# A nanobody against a YbgC/FadM thioesterase

The surface this nanobody covers is a patch of beta strands and neighbouring loops on a bacterial YbgC/FadM family acyl-CoA thioesterase. All structures and binding effects here are computed predictions, not measurements.

Target sequence: MYSQTHLHSVQIYYEDTDHSGSVYYANYLRYFERAREHMFGVNLLVQLQKEKGIGFVVYKLDVTYKAAAHYGDTLEIQTTPKRESDYRLVISQNVVRPSDDTLVVLGSVQLAAVNADGVLVSLPV

Starting nanobody: QVQLVESGGGLVQAGGSLRLSCAASGFDVDNARIAWYRQAPGKEREWVAAIRLSDGETKYADSVKGRFTISRDNAKNTVYLQMNSLKPEDTAVYYCYVLLDNEYWGQGTQVTVSA

Structure prediction before any mutation:
């Protein structure tokens, strides 16, 4: 998992766009989250919650919007995890439009793990 | 640290050819997508071509299709841009580029195509 880049494809529909015709900026965070779930595996995430009450939370986001995306675009979310410490997972998440090789979004996401009581725990991965 | 080092630029007459090289190090080059961009004086930097080093898949800007060929030598961690049928409009500084946790650019190599 660590230092490998995981790819997730997103098709842009009308519902993803705002009045300007561009993808609404906050939707990229939803695409990032789906990409992380595919990287971890949904079954692992279910198991962590059921057996240990552990989930991941976003501690910090750093996002730079480099270009717009539009209805009909297909985007590629590139996700690369790095274990920063026993408590902090830093993830590079970029959005590219492969049709014209455009960088759409440059992102960095920091995750922490919490238990059912909301207390910080060491990373389960 | 990530390094991209371009070479092979120079002065050439219209209709001529040049081959640019980009030597890459400091990251997992075998799984990267490396691109060439160019910037003419007074213009924005524009994408030219890209290659995915794992399988050799290539893409080109419309303005260079049929004239430029991007290729790789994975043993040398080097990407090439073969530029044929050069036009004065191809005059620019050519940059090697990779997207990892951030954007990384080489220093650039000047290509000048005289009429």
């Amino acid at each position: 998992m660590y230092s490998q880049t995981h790819l997730h494809s997103v098709q842009i529909y009308y519902e993803d766009t705002d009045h300007s015709g561009s993808v609404y900026y906050a939707n990229y965070l939803r695409y990032f989250e789906r990409a992380r779930e595919h990287m971890f595996g949904v079954n692992l995430l279910v198991q962590l919650q059921k057996e240990k009450g552990i989930g991941f939370v976003v501690y910090k986001l750093d996002v730079t919007y480099k270009a717009a995306a539009h209805y009909g675009d297909t985007l590629e979310i590139q996700t690369t995890p790095k274990r920063e410490s026993d408590y902090r997972l830093v993830i590079s998440q970029n959005v590219v439009r492969p049709s014209d090789d455009t960088l759409v979004v440059l992102g960095s996401v920091q995750l922490a793990a919490v238990n059912a009581d909301g207390v910080l725990v060491s990373l389960p991965v | 640290q990530v390094q991209l080092v371009e070479s092979g630029g120079g002065l050439v007459q219209a209709g001529g050819s040049l081959r640019l090289s980009c030597a890459a190090s400091g990251f997992d080059v075998d799984n990267a997508r490396i691109a060439w961009y160019r910037q003419a004086p007074g213009k924005e930097r524009e994408w030219v071509a890209a290659i995915r080093l794992s399988d050799g898949e290539t893409k080109y800007a419309d303005s260079v299709k049929g004239r430029f060929t991007i290729s790789r030598d994975n043993a040398k961690n080097t990407v090439y841009l073969q530029m044929n049928s050069l036009k004065p409009e191809d005059t620019a500084v050519y940059y090697c580029y990779v997207l990892l946790d951030n954007e990384y650019w080489g220093q650039g190599t000047q290509v000048t195509v005289s009429a």

Numbering runs sequentially along each chain rather than following an antibody scheme. Every mutation is made in the binder, starting from the best design so far, called the template.

## Trial 1: aspartate in place of Glu103

Glu103, in CDR3, forms a salt bridge with target Lys66 and rests against target Leu103. Does aspartate weaken predicted binding?

Result: Yes, greatly. No reliable pose emerges. Aspartate keeps the charge but is one carbon shorter, probably too short for the same contacts.

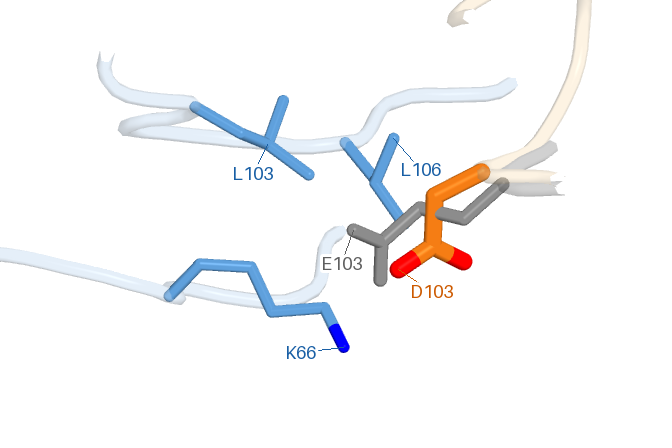
Aspartate in place of Glu103 near target Lys66, Leu103 and Leu106, with the old side chain gray, the new one orange and target residues blue. Throughout, dashed lines are the polar contacts of just the one model drawn; only those that persist from model to model count as bonds in the text.

## Trial 2: asparagine in place of Asp30

Asp30, in CDR1, has no stable contact with the target. Where does the asparagine variant land relative to the template?

Result: On par in the prediction, so the template stays. Asparagine makes no lasting contact either, and the charge seems dispensable.

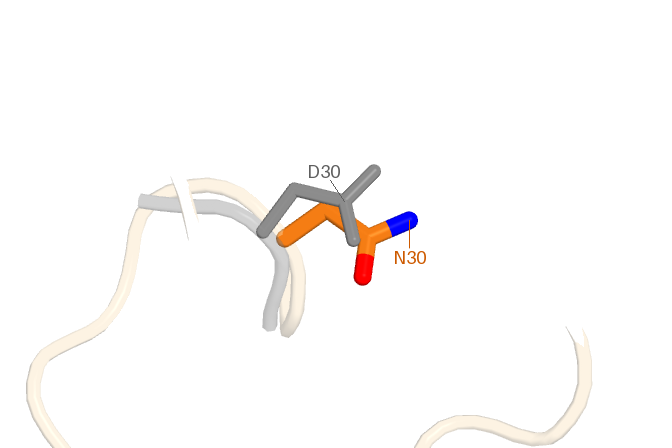
Asparagine in place of Asp30, with no target residue close enough to show.

## Trial 3: phenylalanine in place of Asp30

Is an aromatic ring at this same non-contacting position expected to increase affinity?

Result: No, a decrease is expected, and the pose becomes uncertain. Lost contacts cannot explain it; a large hydrophobic group may disturb the loop.

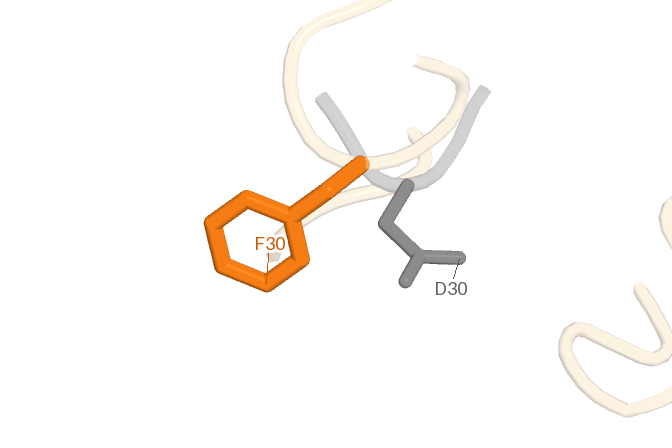
Phenylalanine in place of Asp30, with no target residue nearby.

## Trial 4: serine in place of Ala32, tryptophan in place of Lys59, alanine in place of Asp101

Ala32 (CDR1) makes no stable contact, Lys59 (CDR2) hydrogen-bonds to the backbone of target Pro98, and the binder's Asp101 (CDR3) grazes target Ser92 and Leu106. What is the verdict on changing all three?

Result: Unfavourable, with much weaker predicted binding. There is no dependable pose, and no single mutation can be blamed.

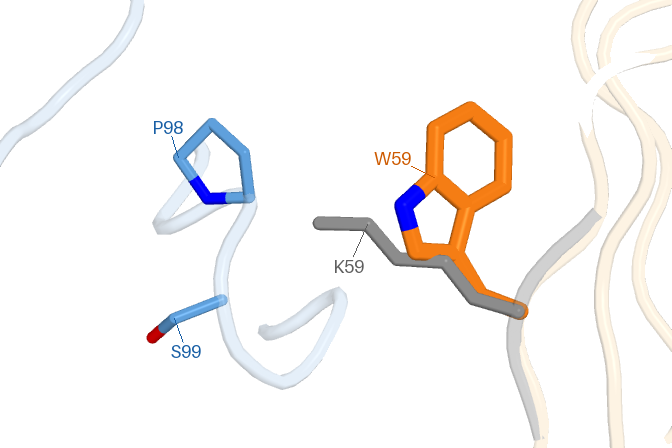
Tryptophan in place of Lys59, laid onto the template's pose beside target Pro98 and Ser99.

## Trial 5: lysine in place of Glu103

Glu103 pairs with target Lys66. How does reversing its charge affect affinity?

Result: Predicted affinity decreases, and the binder has no clear placement. Two lysines would likely repel each other where the salt bridge was.

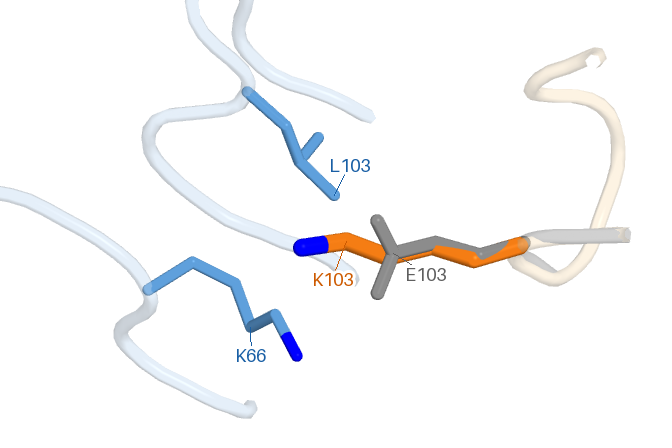
Lysine in place of Glu103, laid onto the template's pose near target Lys66 and Leu103.

## Trial 6: phenylalanine in place of Tyr97

Tyr97, at the base of CDR3, only brushes target Leu103. Does removing its hydroxyl make a weaker binder?

Result: Yes, far weaker by prediction, with no trustworthy pose. So light a contact does not explain this; the hydroxyl may help organise the binder's own surface.

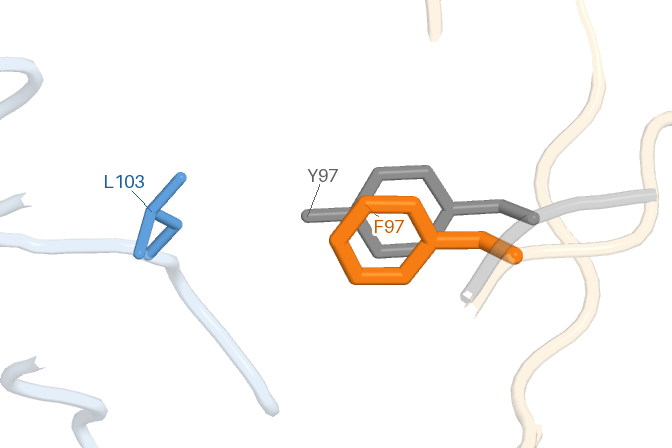
Phenylalanine in place of Tyr97 beside target Leu103.

## Trial 7: threonine in place of Asp28, serine in place of Ala32, tryptophan in place of Lys59

Asp28 and Ala32 in CDR1 lack stable contacts, while Lys59 bonds to the backbone of target Pro98. Where does this variant land?

Result: Above the template in the prediction, and all three mutations carry forward. Thr28 and Ser32 make no lasting contact, but Trp59 lies against target Pro98, a pairing that suits aromatic rings. The binder's Arg33 gains packing and a hydrogen bond with that proline, its Asn31 now meets target Thr5, and its Trp47 loses a hydrogen bond to target Asp101.

No mutation earns the credit alone. Trial 4 shares two of them, so the contrast points to Ala101 there, Thr28 here, or both.

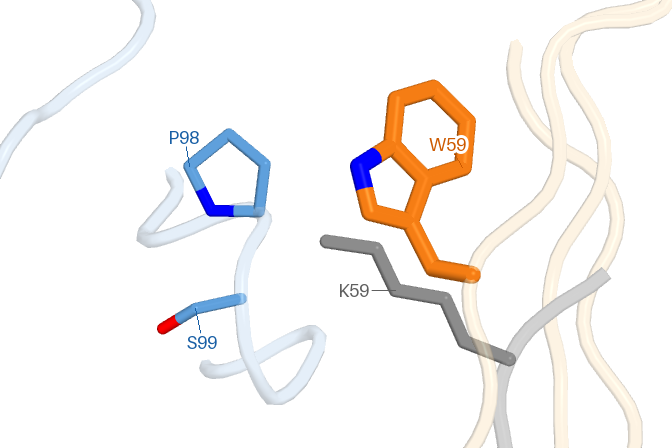
Tryptophan in place of Lys59 beside target Pro98 and Ser99.

## Trial 8: asparagine in place of Ala50

Ala50, in CDR2, just reaches target Asp101. Is asparagine expected to increase affinity?

Result: No, a large decrease is expected. No convincing pose remains, perhaps because the larger side chain crowds the binder's contacts around that aspartate.

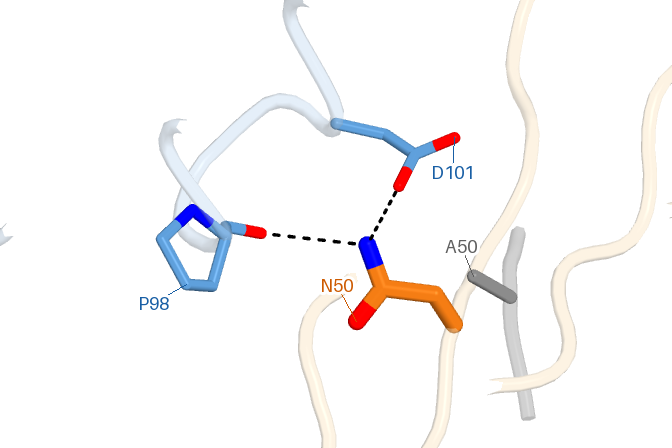
Asparagine in place of Ala50 near target Pro98 and Asp101.

## Trial 9: valine in place of Ala50

What is the verdict on a branched, nonpolar side chain at the same spot, next to target Asp101?

Result: Unfavourable, with far weaker modelled binding and an unresolved pose. Polar and nonpolar replacements both lose, suggesting that size is the problem.

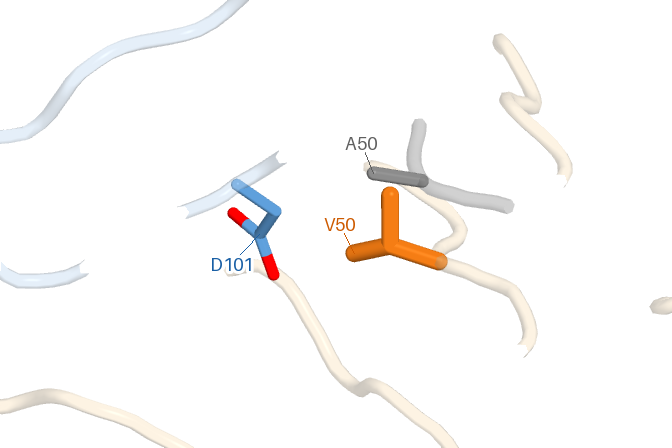
Valine in place of Ala50 beside target Asp101.

## Trial 10: serine in place of Tyr97

In this template, Tyr97 lightly touches target Asp101 and Leu103. What does serine do to affinity?

Result: Predicted affinity falls sharply, and no reliable pose is found. Neither a ring alone nor a small hydroxyl side chain substitutes, so the whole tyrosine seems needed.

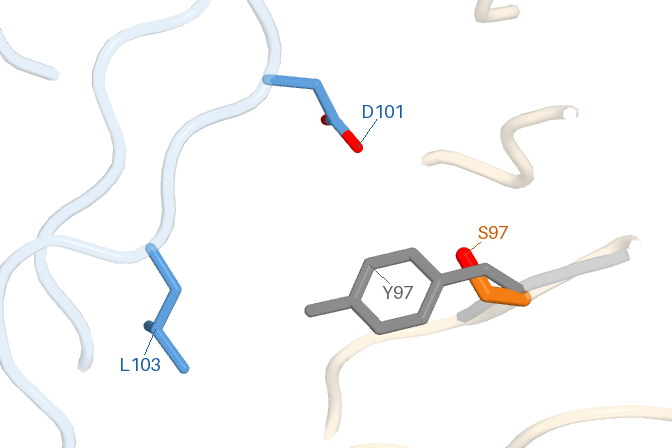
Serine in place of Tyr97, laid onto the template's pose near target Asp101 and Leu103.

## Trial 11: asparagine in place of Asp101

The binder's Asp101 skims target Ser92 and Leu106. Does its neutral counterpart weaken binding?

Result: No, predicted binding is stronger, and Asn101 joins the template. The same faint contacts remain, so they do not explain the gain. An amide may be easier than a charge to place beside leucine.

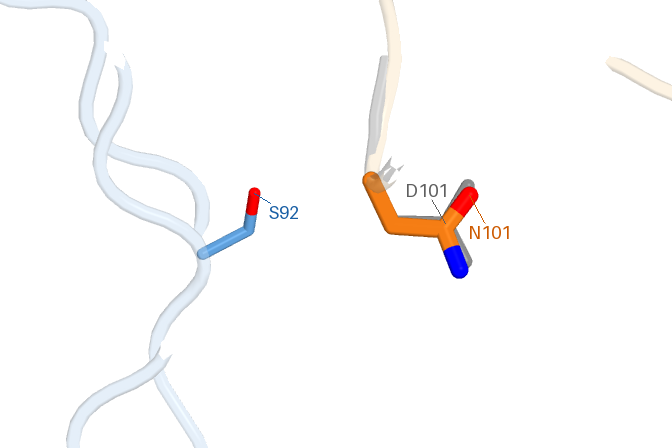
Asparagine in place of the binder's Asp101 beside target Ser92.

## Trial 12: asparagine in place of Ala50

Ala50 still sits at the edge of target Asp101. Where does asparagine land now that the template carries Asn101?

Result: Far below it in the prediction, again without a dependable pose. The CDR3 change apparently does nothing to relieve crowding here.

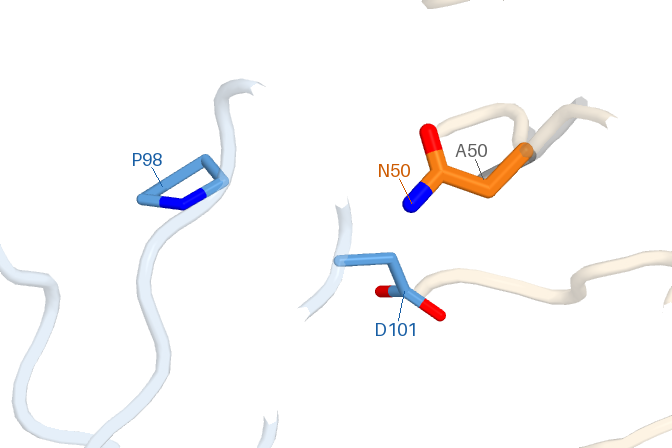
Asparagine in place of Ala50, with target Pro98 and Asp101.

## Trial 13: lysine in place of Asp30, lysine in place of Arg33, aspartate in place of Asn101

Asp30 now hydrogen-bonds to target Thr5. Arg33, also in CDR1, packs against target Pro98, bonds to its backbone and forms a salt bridge with target Asp101. Asn101 grazes target Ser92 and Leu106. Is this combination expected to raise affinity?

Result: No, a steep drop is expected, and the pose is uncertain. Lysine may not reproduce arginine's several contacts, but the variant also changes position 30 and undoes trial 11, so the causes cannot be separated.

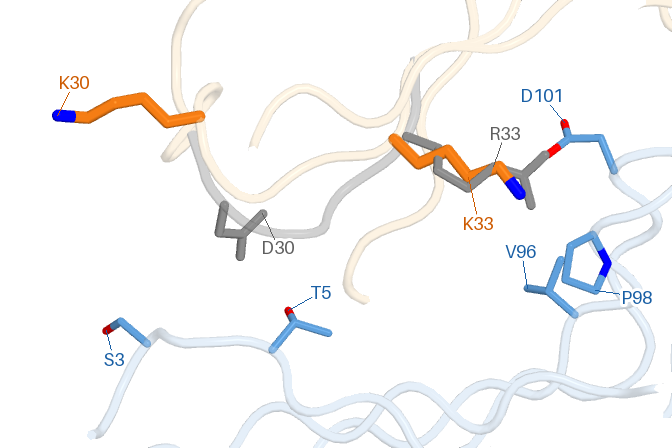
Lysines in place of Asp30 and Arg33, laid onto the template's pose near target Thr5, Pro98 and Asp101.

## Trial 14: phenylalanine in place of Asp30

With Asp30 bonded to target Thr5, what is the verdict on phenylalanine?

Result: Unfavourable, with much weaker computed binding and no clear pose. The ring cannot make that hydrogen bond, though trial 3 suggests it is unwelcome regardless.

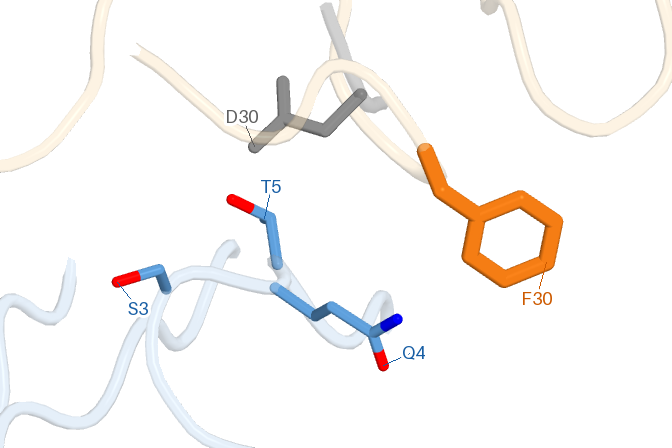
Phenylalanine in place of Asp30 near target Ser3, Gln4 and Thr5.

## Trial 15: isoleucine in place of Asp30

How does an aliphatic side chain affect affinity at this position facing target Thr5?

Result: Predicted affinity decreases greatly, and the binder's placement is unreliable. Like phenylalanine, isoleucine probably suits this polar edge poorly.

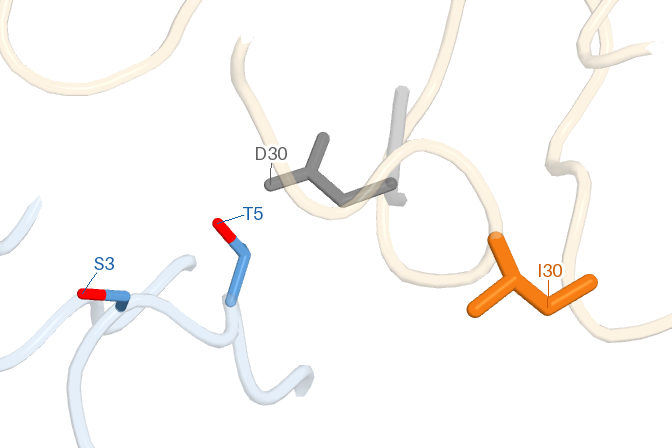
Isoleucine in place of Asp30 near target Ser3 and Thr5.

## Trial 16: asparagine in place of Asp55

Asp55, in CDR2, has no lasting contact with the target. Does asparagine make a weaker binder?

Result: No, a stronger one is predicted, and Asn55 enters the template. It makes no stable contact either, so the cause is unclear. Shedding negative charge may help near a surface bearing several acidic residues.

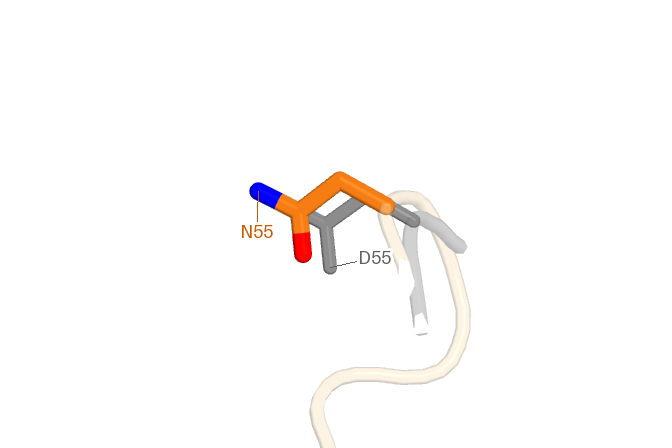
Asparagine in place of Asp55, with no target residue close enough to show.

## Trial 17: threonine in place of Asp30, valine in place of Leu99, serine in place of Asn102

Asp30 now only brushes target Ser3 and Thr5. In CDR3, Leu99 packs against target Asn94 and Leu103, and Asn102 grazes target Leu106. Where does this variant land?

Result: On par in the prediction, so the template stays. Thr30 skims target Gln4 and Thr5, while Val99 and Ser102 keep their predecessors' contacts. Each roughly preserves the local chemistry, though opposing effects could cancel.

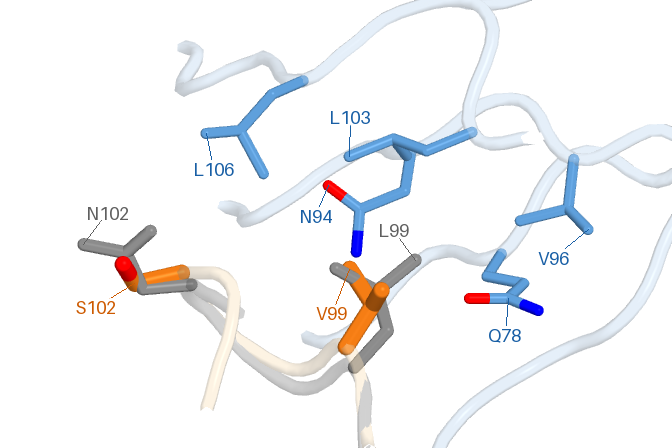
Valine in place of Leu99 and serine in place of Asn102, near target Asn94, Leu103 and Leu106.

## Trial 18: asparagine in place of Ala50

Ala50 remains in slight contact with target Asp101. With Asn55 in the template, is asparagine expected to increase affinity?

Result: No, a decrease is expected. This time there is a pose: Asn50 packs against target Asp101 and hydrogen-bonds to it, but the binder's Arg33 loses its bond to the backbone of target Pro98. The new contact seems to come at a neighbour's expense, consistent with crowding.

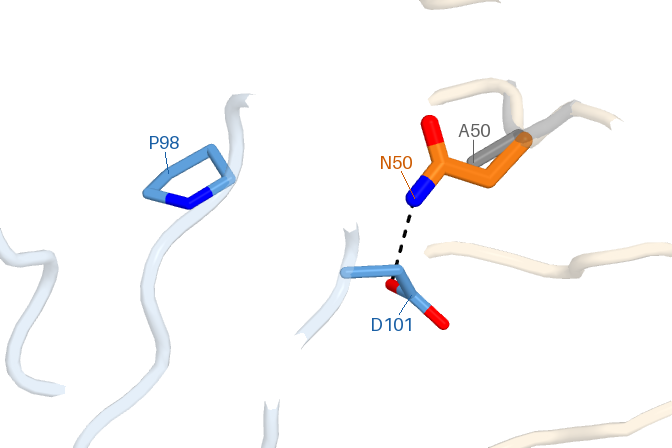
Asparagine in place of Ala50 beside target Pro98 and Asp101.

## The resulting design

The best design comes from trial 16 and carries Thr28, Ser32, Asn55, Trp59 and Asn101. It is predicted to bind far better than the starting nanobody, with a confidently modelled interface.

Final sequence: QVQLVESGGGLVQAGGSLRLSCAASGFTVDNSRIAWYRQAPGKEREWVAAIRLSNGETWYADSVKGRFTISRDNAKNTVYLQMNSLKPEDTAVYYCYVLLNNEYWGQGTQVTVSA

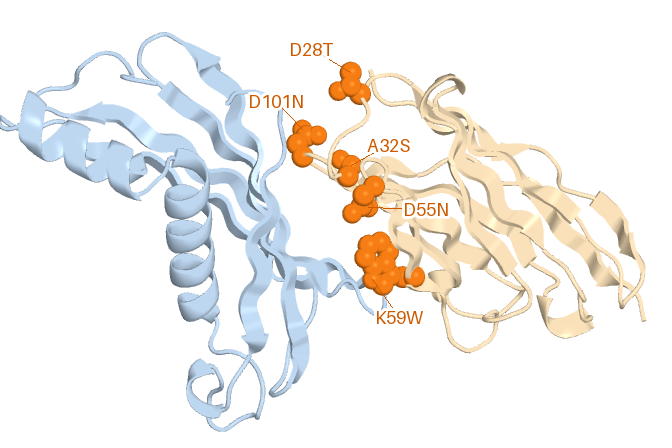
The final complex, with the target pale blue, the binder pale orange and side chains that differ from the start as orange spheres.

## What this target wants from a binder

The predictions favour a close fit around the target's stretch from Pro98 to Asp101. The binder's Arg33 supplies a positive charge for that aspartate and a hydrogen bond to the proline's backbone. Framework Tyr37 adds hydrogen bonds to the aspartate, while Trp47 and Trp59 provide aromatic packing along the stretch.

Along the strands, binder position 103 favours glutamate, with the charge and reach for target Lys66. Position 99 suits an aliphatic side chain against target Asn94 and Leu103, and the backbone of binder Leu100 bonds to that asparagine. The binder's Arg52 pairs with target Glu76, and its Asn31 meets target Thr5 and Leu7, though neither binder position is mutated in these trials.

Away from the main contacts, the predictions favour asparagine over aspartate at binder positions 55 and 101, and a small polar residue at 30. They argue against enlarging Ala50, replacing Tyr97, shortening Glu103 or reversing its charge, and placing a bulky hydrophobic residue at 30.